# Substitutions in a minibinder against the p190 RhoGAP pG1 domain

The target was the pG1 pseudoGTPase domain of Drosophila melanogaster Rho GTPase-activating protein 190: SGSDRTLNLLIVGSEHLASDLLNDIRICTGSKGEYIYENQTYYLNYRIANGDMEAFKAIDVYSSGLICVYSNQQSFETLKDNLERTLLCNLELEDKFENLPIVLVYQPQDLKENEVEYLRNEGMRLSEMLHCDFIDHTQNHQKYVYDILNIVILSLKLTEMKSYEPYPSNHTDL

The starting design was an 80-residue minibinder: QQYLSEEAVRELRRFMQEKARGFSKRDRDMLNQFFDLVFPYMGGGPIPVENMRQLVYMFARYAKNPRFLDIFEEFIARRS

Folding the sequences together gives this model.
């Protein structure tokens, strides 16, 4: 159909975590990076950002969405610090942050239940602050990946509702 | 972690449509678009309340009508 679309997704997190998540996504979407959602074909391009400020400065030019991943206290604090410095305190990105779909993904690696619950709650607080969606890893490996991709696409479609201006009823050309 | 079933989100849709009867046609049409995007994402399964709250927040911002978020919170408050 004429509705095929390319999405440029930036995966933010430690190099190992972001690479692991990207591998999980590629297992589910195949080598061509084709993903079908609601009878639309999306071609998914990915880049990994390790929280370097220069990588974050390129977000708005080429990114359709941001997938942020953490697994433990250290990776959470690193991610939070980088996002706060780059997205909330950077005036150059402030307007673009409002229209950038962001999904925060918790992929726990610890076995202690109280620590997992604590870090889940911390991620939920961060998602409230950033006004973004939050996904924790589930036991179903494929569903977790589909949840991430589907919510990014849904969030992008929501931002595009704002992008369309209605035809003025006074019909003056703009 | 609290969840909204598909049935609860249908109730939410009806609640928000009723509260929005006095809104502009553009706002009412955008509300319908919002739910038309949300239901396929849910796929018949439940959605965490917090995820729905963030989706409504984004919608209210893009519709430039913060009343939509207030209406959502009223719905949630009535259920508790």
């Amino acid at each position: 159909s004429g509705s095929d679309r390319t999405l440029n997704l930036l995966i933010v997190g430690s190099e190992h975590l972001a690479s692991d998540l990207l591998n999980d996504i590629r297992i589910c979407t195949g080598s061509k990076g084709e993903y079908i959602y609601e009878n639309q074909t999306y071609y998914l391009n990915y880049r990994i950002a390790n929280g370097d400020m220069e990588a974050f400065k390129a977000i708005d030019v080429y990114s359709s969405g941001l997938i942020c991943v953490y697994s433990n206290q250290q990776s959470f604090e690193t991610l939070k610090d980088n996002l706060e410095r780059t997205l909330l305190c950077n005036l150059e990105l402030e307007d673009k942050f409002e229209n950038l779909p962001i999904v925060l993904v918790y992929q726990p690696q610890d076995l202690k239940e109280n620590e997992v619950e604590y870090l889940r709650n911390e991620g939920m607080r961060l998602s409230e602050m950033l006004h973004c969606d939050f996904i924790d890893h589930t036991q179903n490996h494929q569903k977790y990946v589909y949840d991430i991709l589907n919510i990014v696409i849904l969030s992008l479609k929501l931002t595009e509702m704002k992008s369309y201006e209605p035809y003025p009823s006074n019909h003056t050309d703009l | 972690q609290q969840y909204l079933s598909e049935e609860a989100v249908r109730e939410l849709r009806r609640f928000m449509q009723e509260k929005a009867r006095g809104f502009s046609k553009r706002d009412r049409d955008m509300l319908n678009q919002f739910f038309d995007l949300v239901f396929p994402y849910m796929g018949g399964g439940p959605i965490p309340v917090e995820n729905m709250r963030q989706l409504v927040y984004m919608f209210a911002r893009y519709a430039k009508n913060p009343r939509f978020l207030d209406i959502f919170e009223e719905f949630i408050a009535r259920r508790s």

The site centered on a target helix bearing Ile151, Leu154 and Leu158, with Met161 just beyond it. Around this hydrophobic strip lay the target's more polar Glu98, His131 and Asp133. The binder covered the site with helices 2 and 3. All structures and changes in binding described here were predicted, not measured.

## Tyr62 to Ala

Tyr62 to Ala, in helix 3, produced predicted binding about equal to that of the starting design. The tyrosine had rested against target Leu158 and Thr159 and hydrogen-bonded to the backbone of target Glu98. Alanine only grazed Leu158 and the binder shifted, yet the ring appeared dispensable. The substitution was not kept.

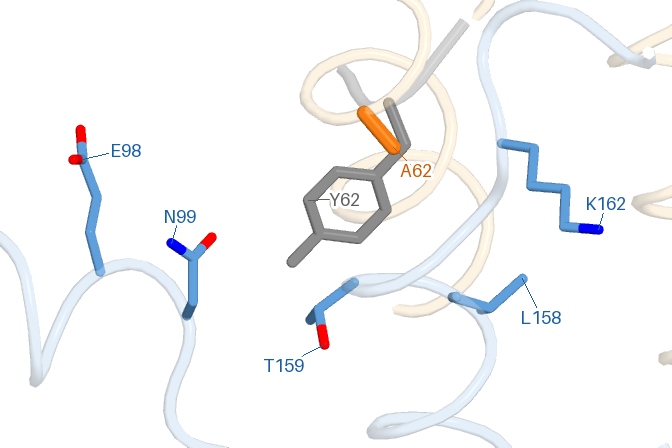
Tyr62 to Ala, with the old side chain gray, the new one orange, and target residues including Glu98, Leu158 and Thr159 blue. Each close-up shows one of several predicted models, with close polar atoms joined by dashes; the description keeps to bonds found in a majority of the models.

## Arg61 to Lys

The effect of Arg61 to Lys on modelled binding was neutral. From helix 3, arginine had formed a salt bridge with target Glu98 and a hydrogen bond to its backbone. Lysine retained only the hydrogen bond, so the bridge perhaps mattered little or was offset by new contacts elsewhere. The starting design remained the running best.

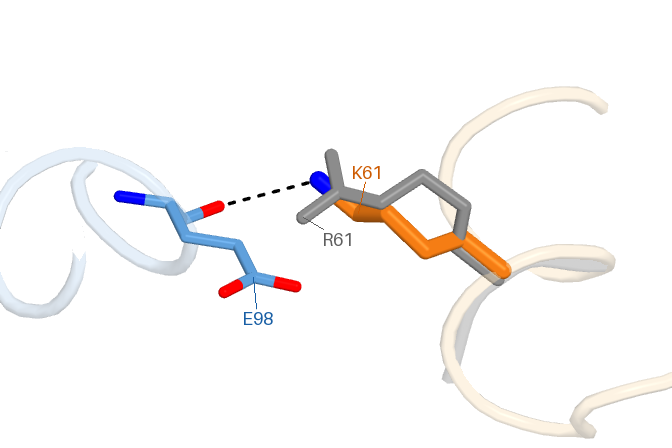
Arg61 to Lys beside target Glu98.

## Gln54 to Asn and Leu55 to Phe

Together, Gln54 to Asn and Leu55 to Phe in helix 3 were predicted to weaken the complex. Asn54 stayed against target His131 and Cys132 and added a hydrogen bond to Asp133. Phe55 still met target Ile151 and Leu154 but exchanged Leu158 for Asp133. The ring may have fitted the strip less well, although neither substitution was tested alone. Both were dropped.

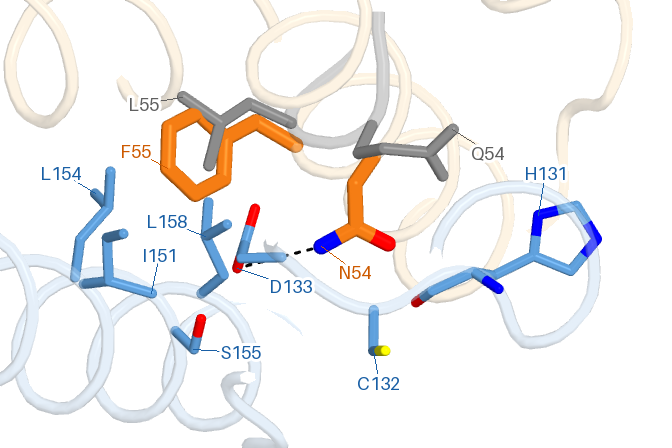
Gln54 to Asn and Leu55 to Phe, with target His131, Asp133, Ile151, Leu154 and Leu158.

## Arg26 to Val

Where Arg26 to Val was made, computed affinity was preserved. This helix 2 arginine had no stable partner on the target, whereas valine touched target Pro166. That small, peripheral hydrophobic contact apparently added little, and the running best stood.

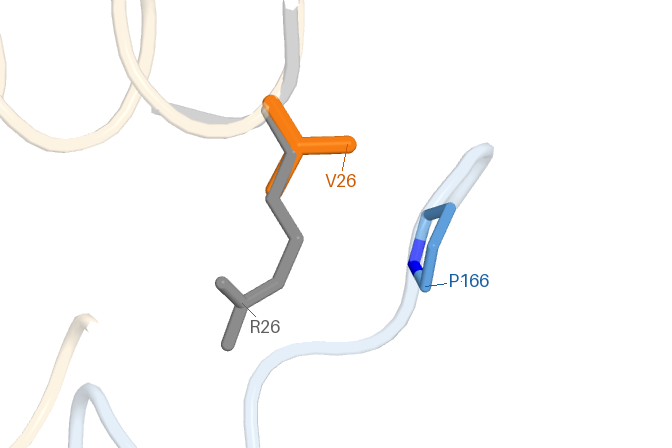
Arg26 to Val beside target Pro166.

## Leu37 to Gln

Compared with the running best, Leu37 to Gln produced far looser predicted binding and was discarded. The helix 2 leucine had lain against target Lys157 and Met161. With glutamine, the binder could not be placed reliably. A polar amide probably suited this patch of methionine and lysine hydrocarbon poorly.

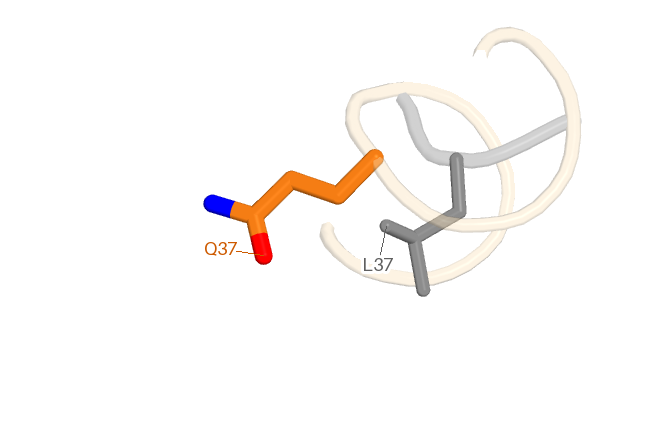
Leu37 to Gln, with the earlier binder superimposed on the new pose.

## Leu55 to Trp

The modelled effect of Leu55 to Trp was strongly detrimental, so leucine stayed. The indole hydrogen-bonded to target Asp133 and kept Leu154 and Leu158, but gave up Ile151. Binder Tyr41 also lost its hold on target Tyr37 and Leu154. The likeliest reading was that a bulky ring at the center of the interface disturbed its neighbors, at a cost the hydrogen bond could not repay.

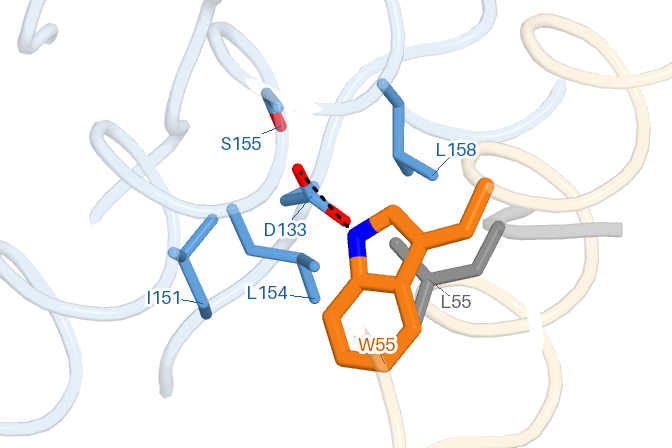
Leu55 to Trp among target Asp133, Ile151, Leu154 and Leu158.

## Tyr41 to Thr and Glu50 to Tyr

Tyr41 to Thr in helix 2, with Glu50 to Tyr in helix 3, weakened the modelled complex. Threonine contacted target Tyr37 and Asn150 but no longer reached Ile151 or Leu154. Tyr50 removed a negative charge near target Glu128 and bonded to the backbone of target Phe134, which binder Asn51 released. Uncovering the hydrophobic strip may have outweighed any gain, but the two effects could not be separated. Neither substitution was retained.

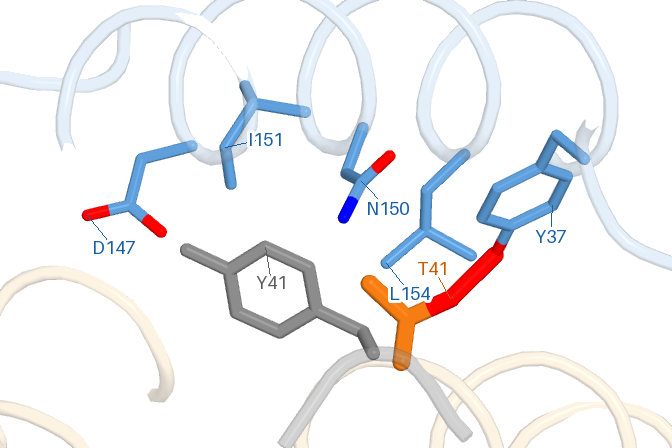
Tyr41 to Thr, with target Tyr37, Asn150, Ile151 and Leu154.

## Met58 to Lys

With Met58 to Lys, predicted affinity climbed, and this design became the running best. The helix 3 methionine had simply leaned on target Ser155. Lysine hydrogen-bonded to that serine, formed a salt bridge with target Asp133 and lay against target Leu158. It seemed well matched to this border, offering hydrocarbon to the strip and a charged tip to the polar rim. The gain came despite the loss of binder Asn51's bond to target Phe134.

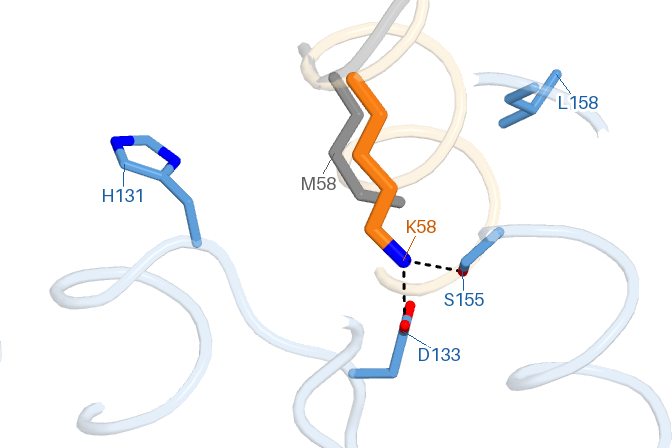
Met58 to Lys among target His131, Asp133, Ser155 and Leu158.

## Ala60 to Met

Ala60 to Met produced computed binding equivalent to that of the new running best and was not carried forward. Neither side chain at this helix 3 position engaged the target consistently. Contacts elsewhere rearranged, mainly along the target's C-terminal stretch, with no evident net benefit.

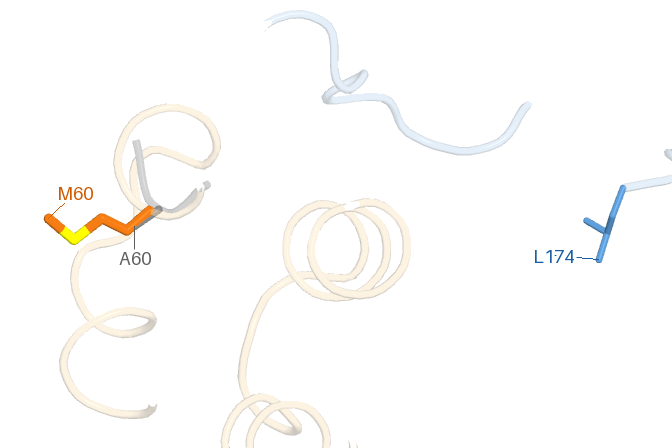
Ala60 to Met, shown with target Leu174.

## Tyr57 to Lys and Lys58 to Val

The combined effect of Tyr57 to Lys and Lys58 to Val on predicted binding was severely detrimental. Tyr57 had rested on target His131, next to the Lys58 link to target Asp133 and Ser155. No dependable binding geometry emerged for the pair, which was discarded. Short, uncharged valine could not have supplied the salt bridge, though losing the tyrosine may also have mattered.

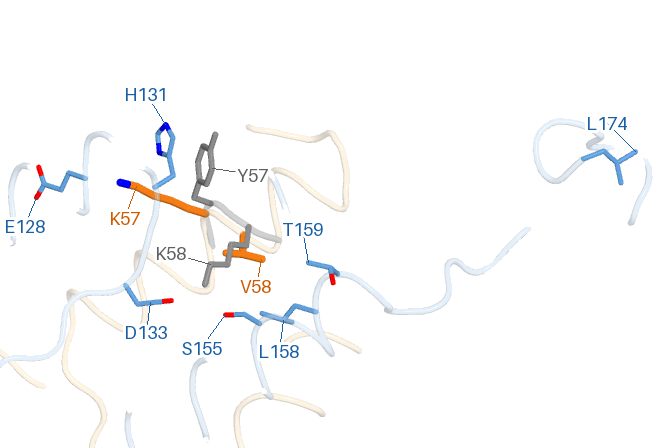
Tyr57 to Lys and Lys58 to Val, with target His131, Asp133, Ser155 and Leu158.

## Asp29 to Asn and Tyr57 to Arg

Asp29 to Asn with Tyr57 to Arg was predicted to weaken the complex greatly, and neither was kept. In helix 2, residue 29 moved from target Tyr164 to Tyr167. Arg57 still touched target His131 and even hydrogen-bonded to it, but binder Lys58 and Tyr62 both left target Leu158. Both designs that put a positive charge in place of Tyr57 fared badly, suggesting a preference for the ring, although each carried a second substitution.

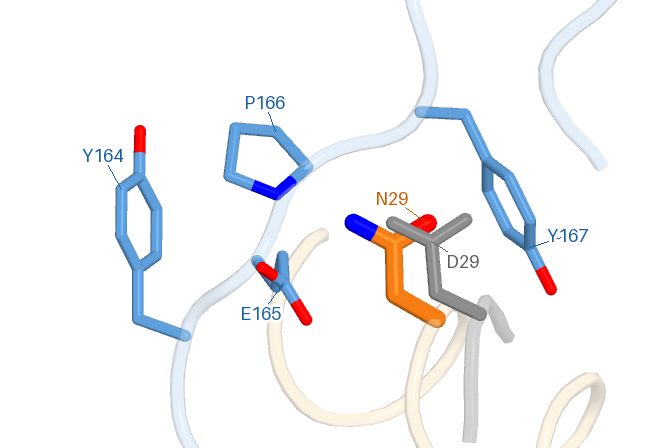
Asp29 to Asn beside target Tyr164 through Tyr167.

## Arg26 to Asp

When Arg26 to Asp was introduced, modelled affinity slipped, so arginine stayed. In the running best, Arg26 now touched target Ser163. Aspartate kept that contact and added Tyr164, but binder Leu37 and Lys58 came away from target Leu158. Since valine had been tolerated earlier, the trouble may have been a negative charge near target Glu165.

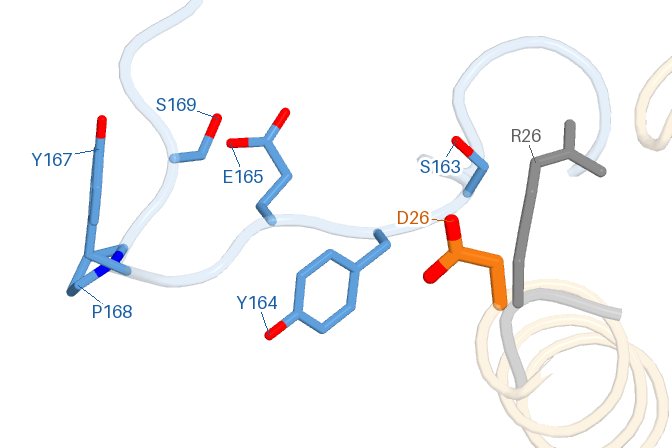
Arg26 to Asp, with target Ser163, Tyr164 and Glu165.

## Arg61 to Lys and Tyr62 to Lys

Arg61 to Lys together with Tyr62 to Lys produced tighter predicted binding, and this design became the running best. Arg61 had by now only brushed target Glu98 and Asn99, whereas Lys61 formed a salt bridge with Glu98. Lys62 gave up the tyrosine's contacts with target Asn99 and Leu158, bonded to the Thr159 backbone and reached Met161. Binder Gly44, Asn51 and Gln54 also gained hydrogen bonds to the target. Lys61 alone had been neutral in the starting design, so the gain could have reflected Lys62, the pairing or the presence of Lys58.

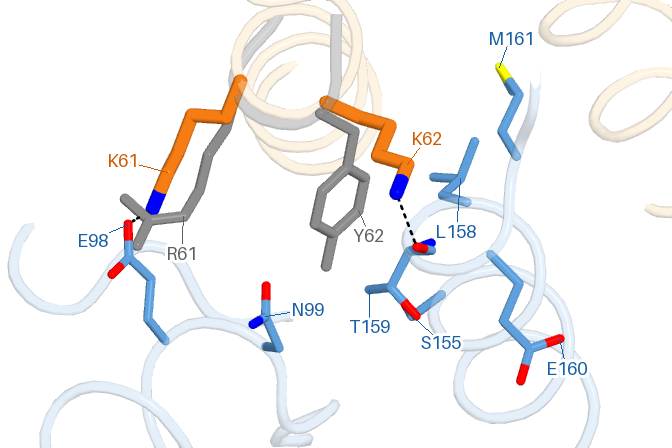
Arg61 to Lys and Tyr62 to Lys, with target Glu98, Asn99, Leu158, Thr159 and Met161.

## Phe34 to Ile

The computed effect of Phe34 to Ile on binding was highly unfavorable, and phenylalanine was retained. Its ring had extended from helix 2 to target Leu158, while the isoleucine design yielded no trustworthy placement. Hydrophobicity alone seemed insufficient here. The shorter, branched side chain may have lacked the reach, or unsettled the binder's own packing.

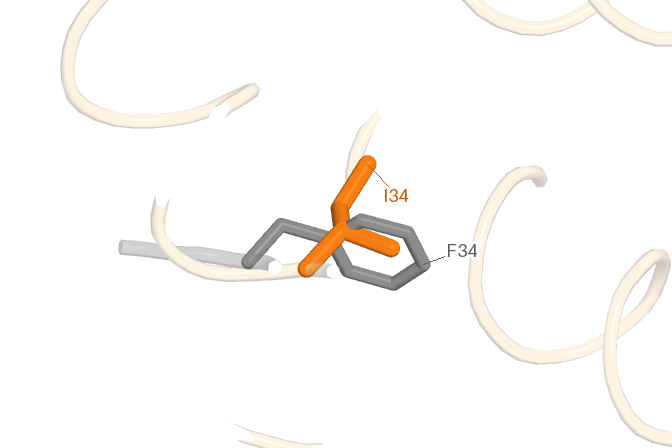
Phe34 to Ile, with the earlier binder overlaid on the new pose.

## Asn51 to Tyr

Asn51 to Tyr, in helix 3, was predicted to weaken the complex sharply and was set aside. Asparagine had hydrogen-bonded to the backbone of target Phe134. Tyrosine instead spread over target Ile135, Asp147 and Ile151, while binder Tyr41 lost Ile151. As with tryptophan at position 55, a large ring may have won its contacts at a neighbor's expense.

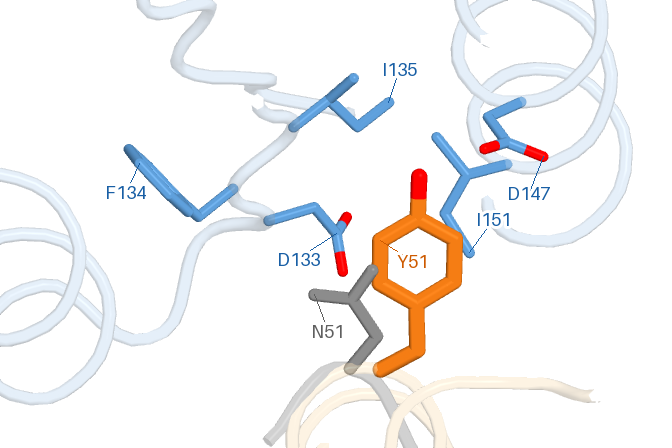
Asn51 to Tyr among target Phe134, Ile135, Asp147 and Ile151.

## Gln54 to Arg

With Gln54 to Arg, predicted affinity held about level, leaving the running best unchanged. Glutamine had lain against target His131 and hydrogen-bonded to it, whereas arginine only skimmed target Ser127 and Cys132 through Phe134. Binder Leu37 and Lys58 regained target Met161 and Leu158, respectively, which perhaps compensated.

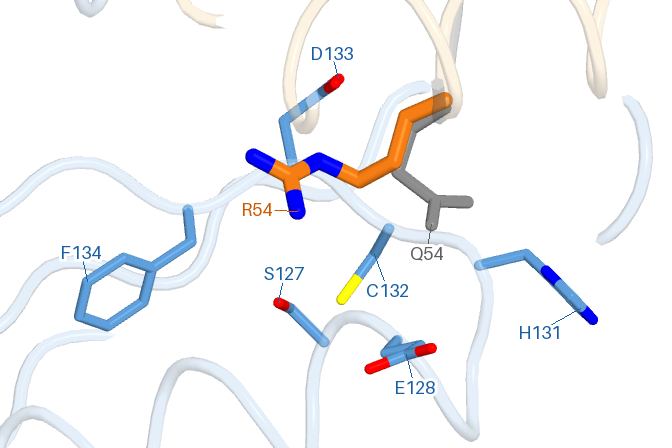
Gln54 to Arg, with target Ser127 and His131 through Phe134.

## Asn51 to Gln

Against the running best, Asn51 to Gln produced slightly tighter modelled binding and was kept. Glutamine traded the hydrogen bond to target Phe134 for contact with Ile151, which binder Leu55 relinquished. Binder Leu37 recovered target Met161, and binder Lys58 recovered target Leu158. One extra methylene seemed enough to reach the strip without displacing binder Tyr41, though so small a gain warranted caution.

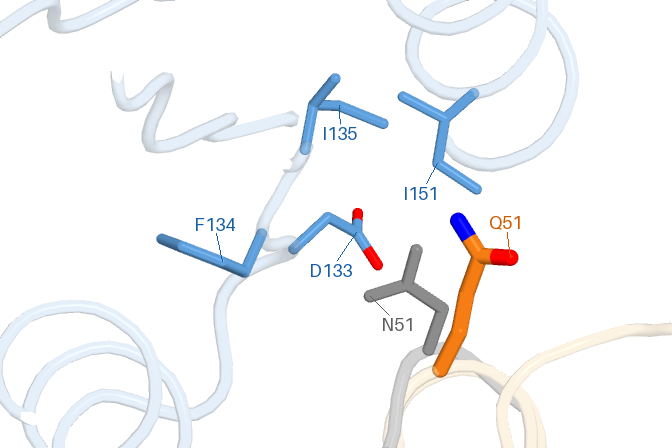
Asn51 to Gln beside target Asp133, Phe134, Ile135 and Ile151.

## The overall best design

The best design combined Asn51 to Gln, Met58 to Lys, Arg61 to Lys and Tyr62 to Lys: QQYLSEEAVRELRRFMQEKARGFSKRDRDMLNQFFDLVFPYMGGGPIPVEQMRQLVYKFAKKAKNPRFLDIFEEFIARRS

Its predicted binding was far better than that of the starting design, and its interface was modelled with confidence.

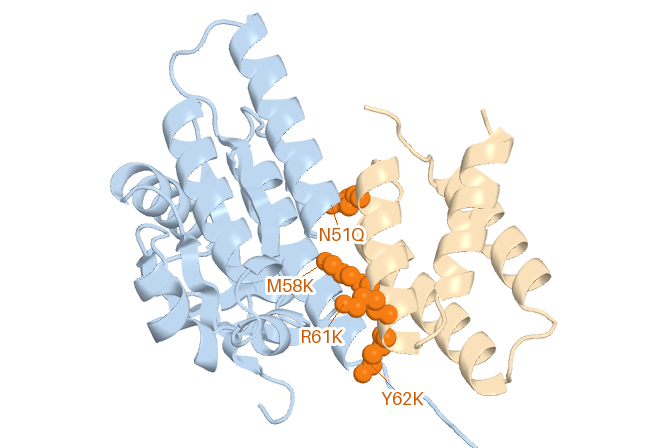
The final complex, with the target pale blue, the binder pale orange and side chains that differ from the start as orange spheres.

## What this target wants from a binder

The predictions favored closely fitted hydrophobic cover for target Ile151, Leu154, Leu158 and Met161, supplied by binder Phe34, Leu37, Tyr41 and Leu55. At the rim they favored lysine at binder position 58, reaching target Asp133 and Ser155, and the lysine pair at 61 and 62, facing target Glu98 and Thr159. Glutamine had a slight edge at binder position 51. The case for keeping binder Tyr41 and Tyr57 rested only on paired substitutions.

They disfavored a polar amide at binder position 37, isoleucine in place of the ring at 34, large aromatics at 51 or 55, and an acid at 26, while positions 54 and 60 each tolerated a substitution. Across the series, new hydrogen bonds did not rescue designs that gave up much of their packing on the hydrophobic strip.